The nanobody in this study covered a largely hydrophobic patch on an FeS cluster biogenesis domain-containing protein from Halomonas. The patch was formed by the target's N-terminal segment, neighbouring strands, and the short helices and loops around them. All structures and binding effects described here were computed, not measured.

Target: MSENPIEITPAAAAHIKDNGGVVTVRLAPRHGCCGGVASLAIAEPRAPDVPADYANFDLGGIRLFIAHELVGEGLRIDCEGWWKLRRLYVDGAAVQTPRQH

Starting nanobody: QVQLQESGGGLVQPGGSLRLSCAASGRIKSDSHMSWFRQAPGKEREFVAVASGGGGSTFYADSVQGRFTVSRDDAKNTVYLQMNSLKPEDTAVYYCAILQIVSELKLQLYWGQGTQVTVSS

Predicted complex (target, then binder):
């Protein structure tokens, strides 16, 4: 049986700790323009404006805030980019682009 | 593995009350978050309420604040949702969910099968 975990990669964890040790995962209000109905989750290396709207955890020395509606699909918080232009992203919320538009 | 089973759904008149239960089997950590979600026909699943572990903190969606109360009995591995002053808009399948830390950088989410609540005259 497959599990649907919510996880932080070591690379993302390092970046979060370098930027204050707090991360917020929330839905972007934009869906795909090519006929998909997908929510895009984003990760921000800071506390949310309204912490009470989020589940929170202390996880590996990181304060994690997750929007309650995001927990249903499994998520991976990862980091990309190089040097000082590294940034967090969320893997696991797919945008379907099956054909053309 | 954790398995969840909801009960207590049914048909009720507007203004009535129901109490949902969700019994968990398997190992449930005291710091887990036990939540309720609901999905009405033709709508997306939405958050209803959560009972956080460790301190008994609760949080509610605006649409149910003041009418619903979430609680947990850790000795029975059970979370409850007391629903008062029910409205037709509360009609949905109600799901319980448990989210808990399973490793240093990993959380695991578990879902129940759902129980139907219908508020209708």
């Amino acid at each position: 049986m497959s599990e649907n975990p919510i996880e932080i990669t070591p690379a993302a964890a390092a970046h979060i700790k370098d930027n204050g040790g707090v991360v917020t995962v929330r839905l972007a209000p934009r869906h795909g323009c090519c006929g998909g109905v997908a929510s895009l989750a984003i990760a921000e290396p800071r506390a949310p404006d309204v912490p009470a709207d989020y589940a929170n955890f202390d996880l590996g020395g990181i304060r994690l805030f997750i929007a309650h509606e995001l927990v249903g699909e499994g998520l991976r918080i990862d980091c990309e980019g190089w040097w000082k232009l590294r940034r967090l992203y969320v893997d696991g919320a797919a945008v379907q682009t099956p054909r053309q538009h | 593995q954790v398995q969840l089973q909801e009960s207590g759904g049914g048909l009720v008149q507007p203004g009535g009350s129901l109490r949902l239960s969700c019994a968990a089997s398997g190992r449930i950590k005291s710091d887990s978050h036990m939540s309720w979600f609901r999905q009405a026909p033709g709508k997306e699943r939405e958050f209803v309420a959560v009972a956080s572990g460790g301190g008994g903190s609760t949080f509610y969606a605006d649409s149910v604040q003041g009418r619903f109360t979430v609680s947990r009995d850790d000795a029975k591995n059970t979370v409850y949702l007391q629903m008062n002053s029910l409205k037709p808009e509360d009609t949905a399948v109600y799901y319980c969910a448990i989210l808990q830390i399973v490793s240093e950088l990993k959380l695991q989410l578990y879902w129940g099968q759902g129980t139907q609540v219908t508020v209708s005259s």

Residues are numbered sequentially along each chain, not by an antibody scheme. Every mutation was made in the binder, on the best design so far.

## Mutant 1

His33Leu, in CDR1, was predicted to bind better and was kept. Histidine had hydrogen-bonded to the backbone of target Asn56 and rested against Phe57. Leucine gave up the bond but touched both Ala55 and Phe57, while binder Leu109 lost target Val71. A nonpolar side chain probably suited this hydrophobic strand better.

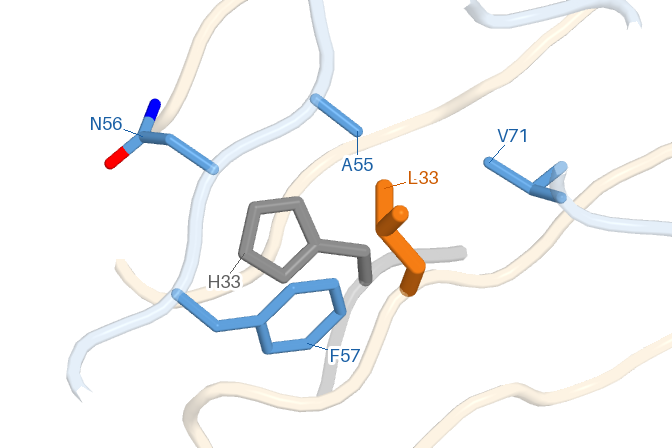
His33Leu beside target Ala55, Asn56, Phe57 and Val71, with the old side chain gray, the new one orange and target residues blue. Throughout, dashed lines are the polar contacts of just the one model drawn; the text counts only contacts that most of the models share.

## Mutant 2

Leu33Glu + Lys106Leu made the modelled interaction far weaker, leaving no reliable pose. Leu33 had covered target Ala55 and Phe57, and Lys106, in CDR3, had lain against target Pro5 and Glu7. Burying a carboxylate or removing a positive charge near Glu7 could each have been costly.

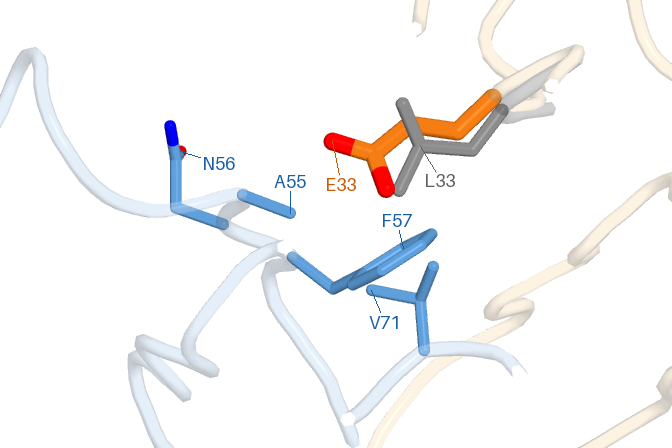
Leu33Glu, laid onto the earlier design's pose, with target Ala55, Asn56, Phe57 and Val71.

## Mutant 3

With Leu99Phe, in CDR3, predicted binding was far worse. Phenylalanine touched the same target residues as leucine: Ile6, Phe57 and Val71. However, binder framework residues Phe37 and Trp111 lost target Val71 and Gly72, respectively, suggesting that the larger ring pushed the surfaces apart.

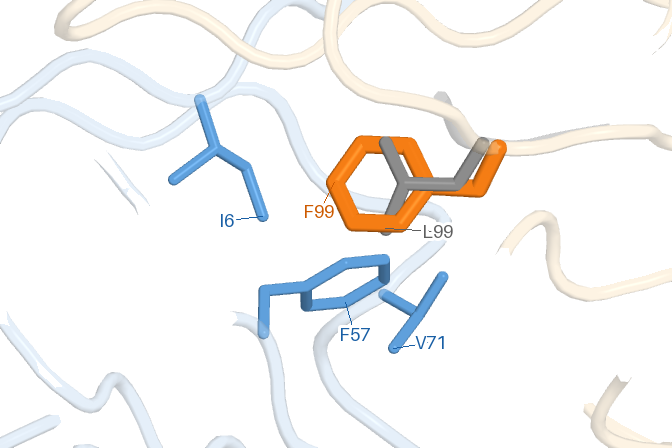
Leu99Phe with target Ile6, Phe57 and Val71.

## Mutant 4

Lys106Asp + Gln108Val was predicted to bind far worse, and could not be placed confidently on the target. The original CDR3 residues had met target Pro5 and Glu7 (Lys106) and Glu3 (Gln108). Aspartate may have been repelled by this acidic segment, although its effect could not be separated from valine's.

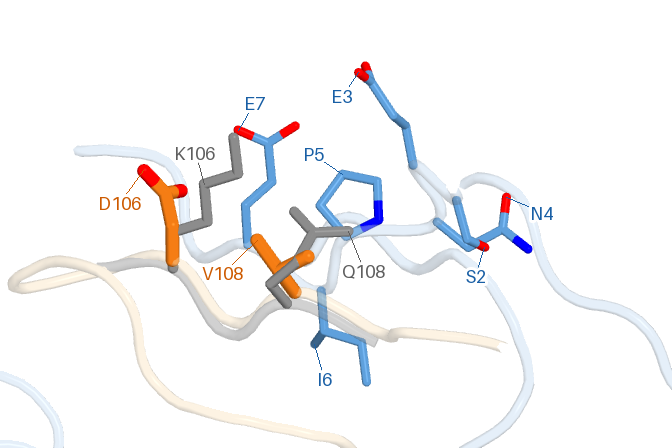
Lys106Asp + Gln108Val with the target segment from Ser2 to Glu7.

## Mutant 5

Ile101Leu, in CDR3, weakened the modelled interaction. Isoleucine had touched target Phe57 and Leu59, whereas leucine reached only Leu59. Since the two side chains are isomers, shape probably mattered more than hydrophobicity.

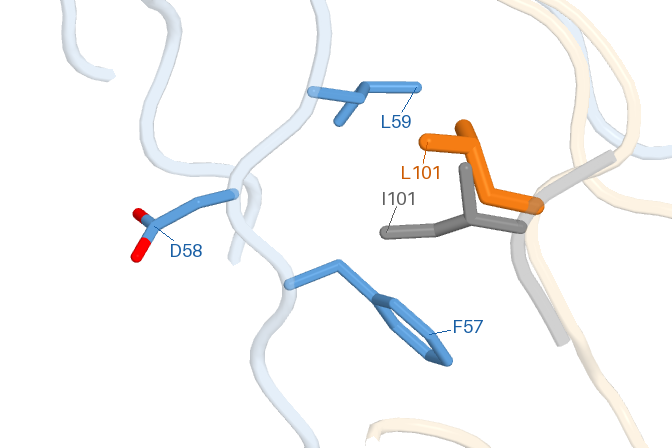
Ile101Leu with target Phe57, Asp58 and Leu59.

## Mutant 6

For Leu99Ile + Leu109Tyr, the modelled interaction was far weaker. Ile99 kept target Phe57 and Val71 but lost Ile6. At CDR3 position 109, leucine had touched target Asn4 and Gly72. Tyrosine added Ile6, Val71 and Glu73, with hydrogen bonds to the backbone of Leu70, Val71 and Glu73. These gains may not have offset poorer packing at 99, or the tyrosine itself may have crowded the site.

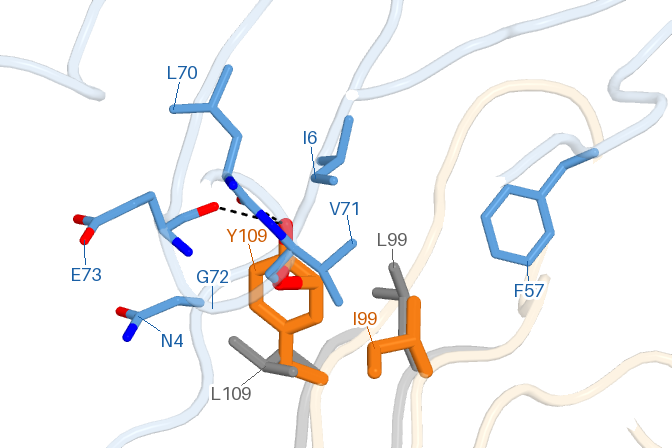
Leu99Ile + Leu109Tyr with target Asn4, Ile6, Phe57 and Leu70 to Glu73.

## Mutant 7

Ile101Pro left predicted binding about the same and was not adopted. Like isoleucine, proline touched both target Phe57 and Leu59, so its compact ring appeared to be an adequate substitute.

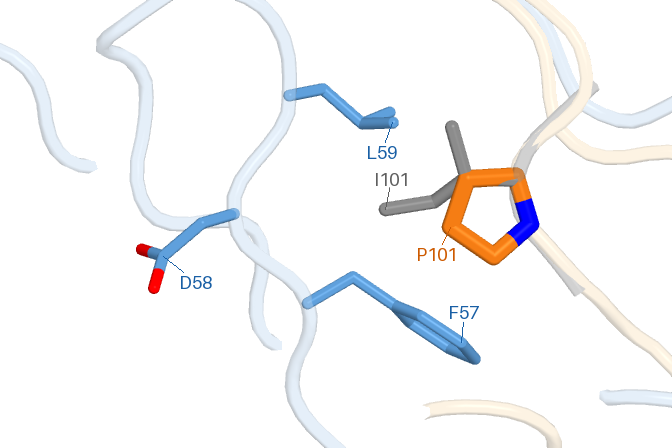
Ile101Pro with target Phe57, Asp58 and Leu59.

## Mutant 8

Tyr110Val, at the end of CDR3, was predicted to bind worse. Tyrosine had only grazed target Ser2, and valine made no lasting contact. So small a difference did not explain the result.

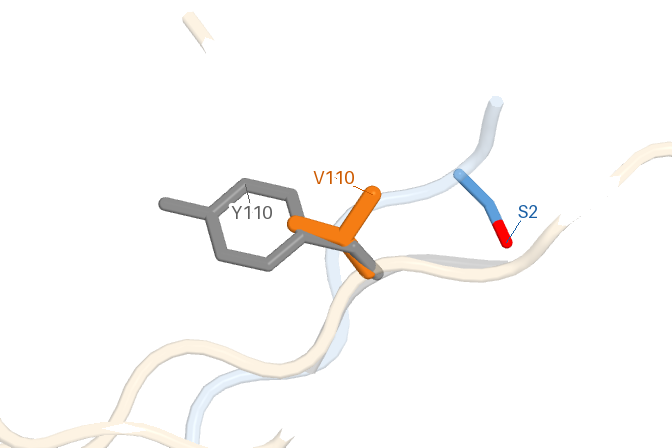
Tyr110Val with target Ser2.

## Mutant 9

Leu99Ser + Leu107Tyr gave a far weaker modelled interaction, with no dependable pose. Both leucines had pressed on target Ile6 and Phe57. Leu99 had also reached Val71, while Leu107, in CDR3, had touched Leu59 and formed a backbone hydrogen bond with Ile6. Serine could have left a cavity and tyrosine could have overfilled its space, but neither was tested alone.

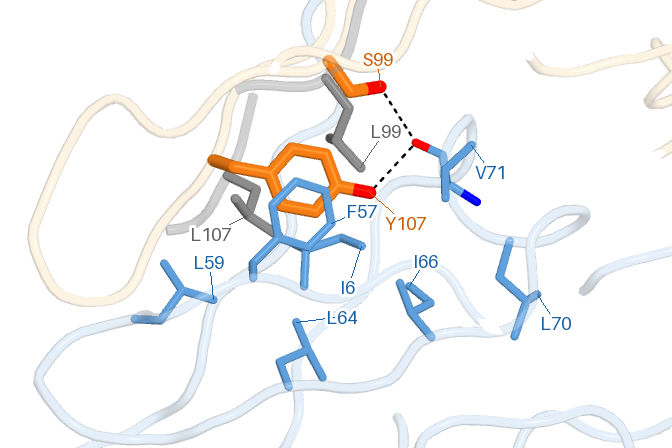
Leu99Ser + Leu107Tyr with target Ile6, Phe57, Leu59, Leu64, Ile66, Leu70 and Val71.

## Mutant 10

Phe59Gly, in CDR2, strengthened the modelled interaction and was carried forward. Phenylalanine had leaned on target Asp53 and His68, whereas glycine merely brushed His68. Binder Leu33 gained contact with target Val71, so removing the ring may have let the nanobody settle more closely onto the hydrophobic patch.

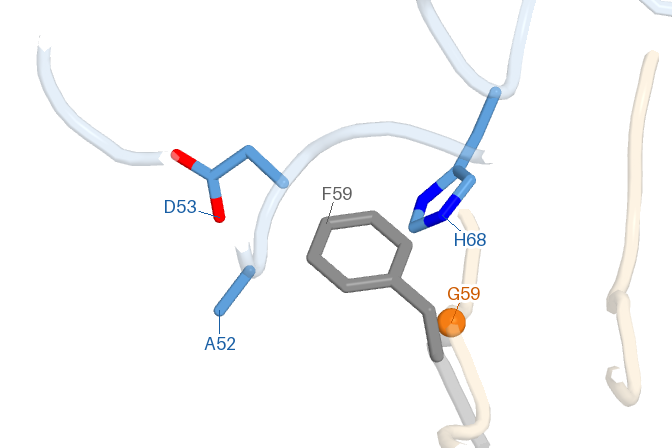
Phe59Gly with target Ala52, Asp53 and His68.

## Mutant 11

Ile101Gly was predicted to bind worse. Isoleucine's contacts with target Phe57 and Leu59 disappeared, and binder Leu33 lost target Val71. Position 101 apparently needed a side chain that could cover both Phe57 and Leu59.

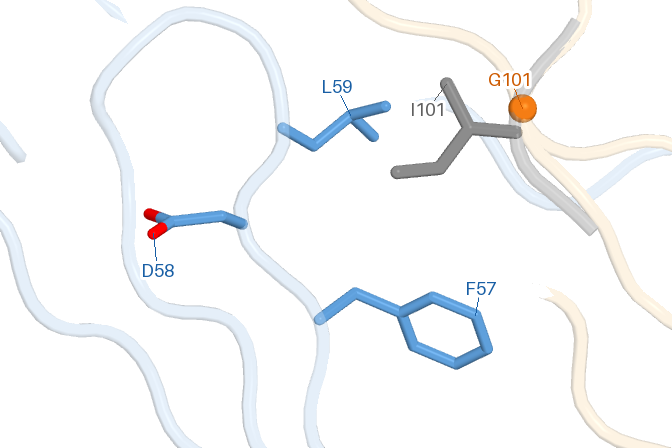
Ile101Gly with target Phe57, Asp58 and Leu59.

## Mutant 12

The CDR2 pair Val50Leu + Gly59Glu weakened the modelled interaction. Leu50 touched target His68, as valine had, and Glu59 made fuller contact with it than glycine. Binder Leu33, however, lost target Ala55. Extra bulk at either position may have held the surfaces apart.

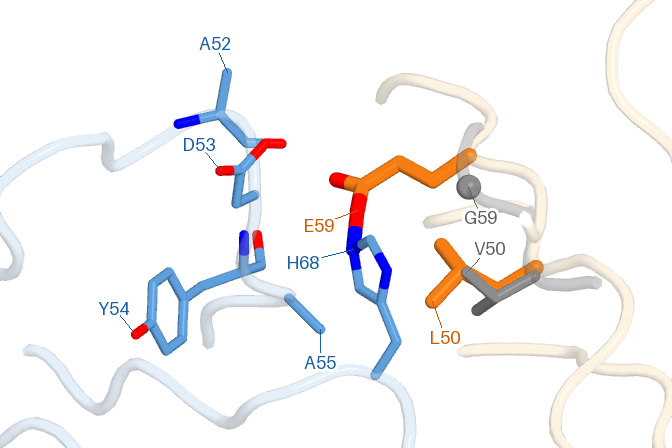
Val50Leu + Gly59Glu with target Ala52 to Ala55 and His68.

## Mutant 13

Ile101Pro + Tyr110Arg was predicted to bind better, and both mutations were kept. Proline preserved the contacts with target Phe57 and Leu59. Arg110 just reached target Glu3, where tyrosine had by now had no stable contact. Binder Arg45 gained target Met1 and a salt bridge to Glu73, and binder Leu105 gained target Pro10. Proline alone had been neutral in an earlier background, so the gain may have come from arginine's charge near the acidic N-terminus, or from the combination.

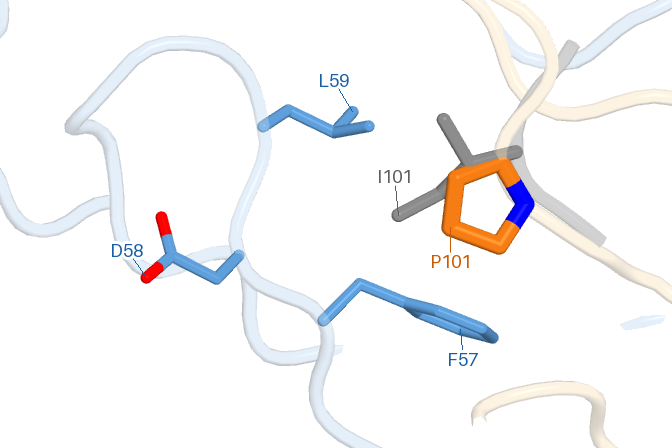
The Ile101Pro mutation with target Phe57, Asp58 and Leu59.

## Mutant 14

With Leu105Phe, in CDR3, predicted binding was essentially unchanged, and leucine was retained. Both residues made a backbone hydrogen bond with target Ile8 and touched Ile8 and Ala13. Phenylalanine exchanged Pro10 for Leu59, Gly60 and Ile62, apparently an even trade.

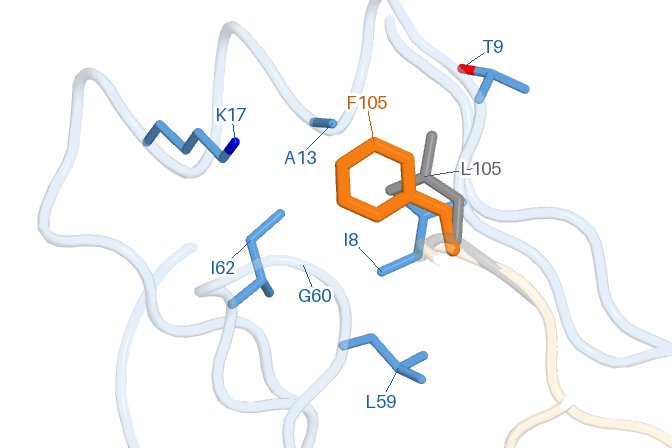
Leu105Phe with target Ile8, Thr9, Ala13, Lys17, Leu59, Gly60 and Ile62.

## Mutant 15

Leu109Asn made the modelled interaction weaker. Leucine had rested on target Gly72 and Glu73. Asparagine still touched Gly72 and hydrogen-bonded to the backbone of Asn4, Val71, Gly72 and Glu73. However, binder Tyr95 and Trp111 lost target Met1, and binder Leu105 lost target Pro10. The new bonds probably did not repay the lost packing and the cost of stripping water from an amide.

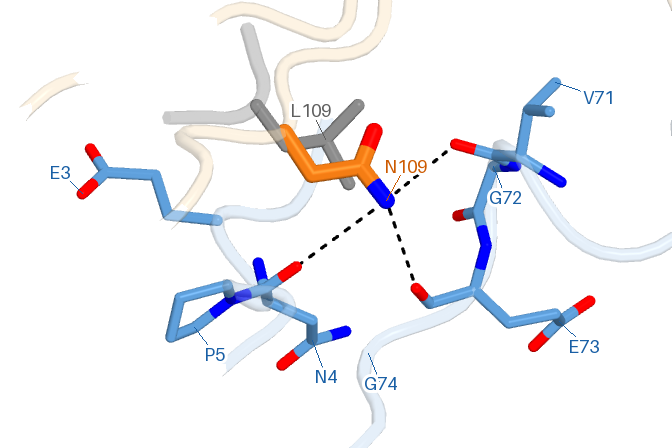
Leu109Asn with target Glu3 to Pro5 and Val71 to Gly74.

## Mutant 16

Glu104Ile, in CDR3, was predicted to bind about as well and was not adopted. Both residues touched target Gly60 and shared a backbone hydrogen bond with it, although binder Leu105 lost target Pro10 in the mutant. The main chain seemed to matter more here than the side chain.

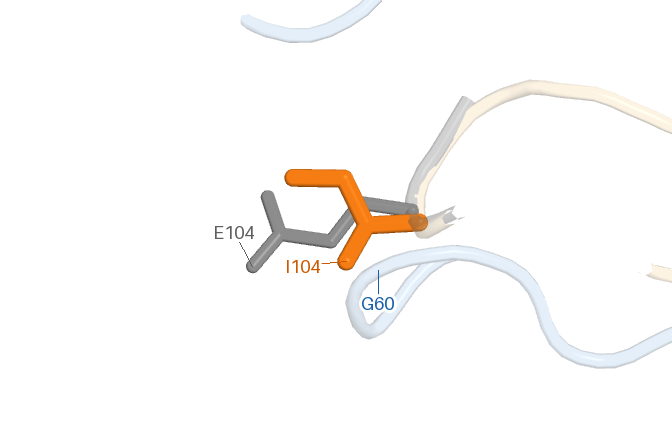
Glu104Ile with target Gly60.

## The final design

The best design overall was mutant 13, carrying His33Leu + Phe59Gly + Ile101Pro + Tyr110Arg. It was predicted to bind far better than the starting nanobody, with a confidently modelled interface.

Final nanobody: QVQLQESGGGLVQPGGSLRLSCAASGRIKSDSLMSWFRQAPGKEREFVAVASGGGGSTGYADSVQGRFTVSRDDAKNTVYLQMNSLKPEDTAVYYCAILQPVSELKLQLRWGQGTQVTVSS

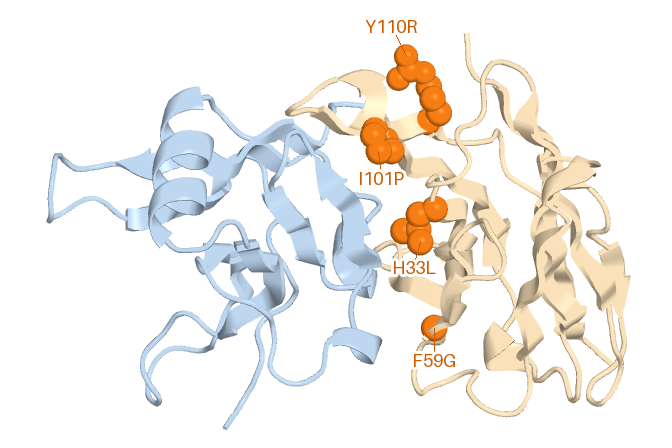
The final complex, with the target pale blue, the binder pale orange and the side chains that differ from the start as orange spheres.

## What the predictions favored

The target's hydrophobic centre, Ile6, Phe57, Leu59 and Val71, was best served by closely fitting aliphatic side chains: leucine at binder positions 33, 99 and 107, and proline or isoleucine at 101. Binder residues 104, 105 and 107 anchored CDR3 through backbone hydrogen bonds to target Gly60, Ile8 and Ile6. Position 104 tolerated glutamate or isoleucine, and 105 leucine or phenylalanine.

Around this centre, the predictions favored glycine at binder position 59 and leucine at 109, with framework Phe37, Phe47 and Trp111 covering the target's His68 to Gly72 stretch. Binder Arg45, Lys106 and Arg110 lay near target Glu73, Glu7 and Glu3, respectively, suggesting a preference for positive charge at the rim, though no single mutation tested this.

The predictions argued against an aromatic ring at binder position 99, bulk at 59, leucine or glycine at 101, and valine at 110. Acidic residues at 33 or 106 were also suspect, although they appeared only in double mutants. Extra hydrogen bonds that came at the expense of nonpolar packing did not improve predicted binding.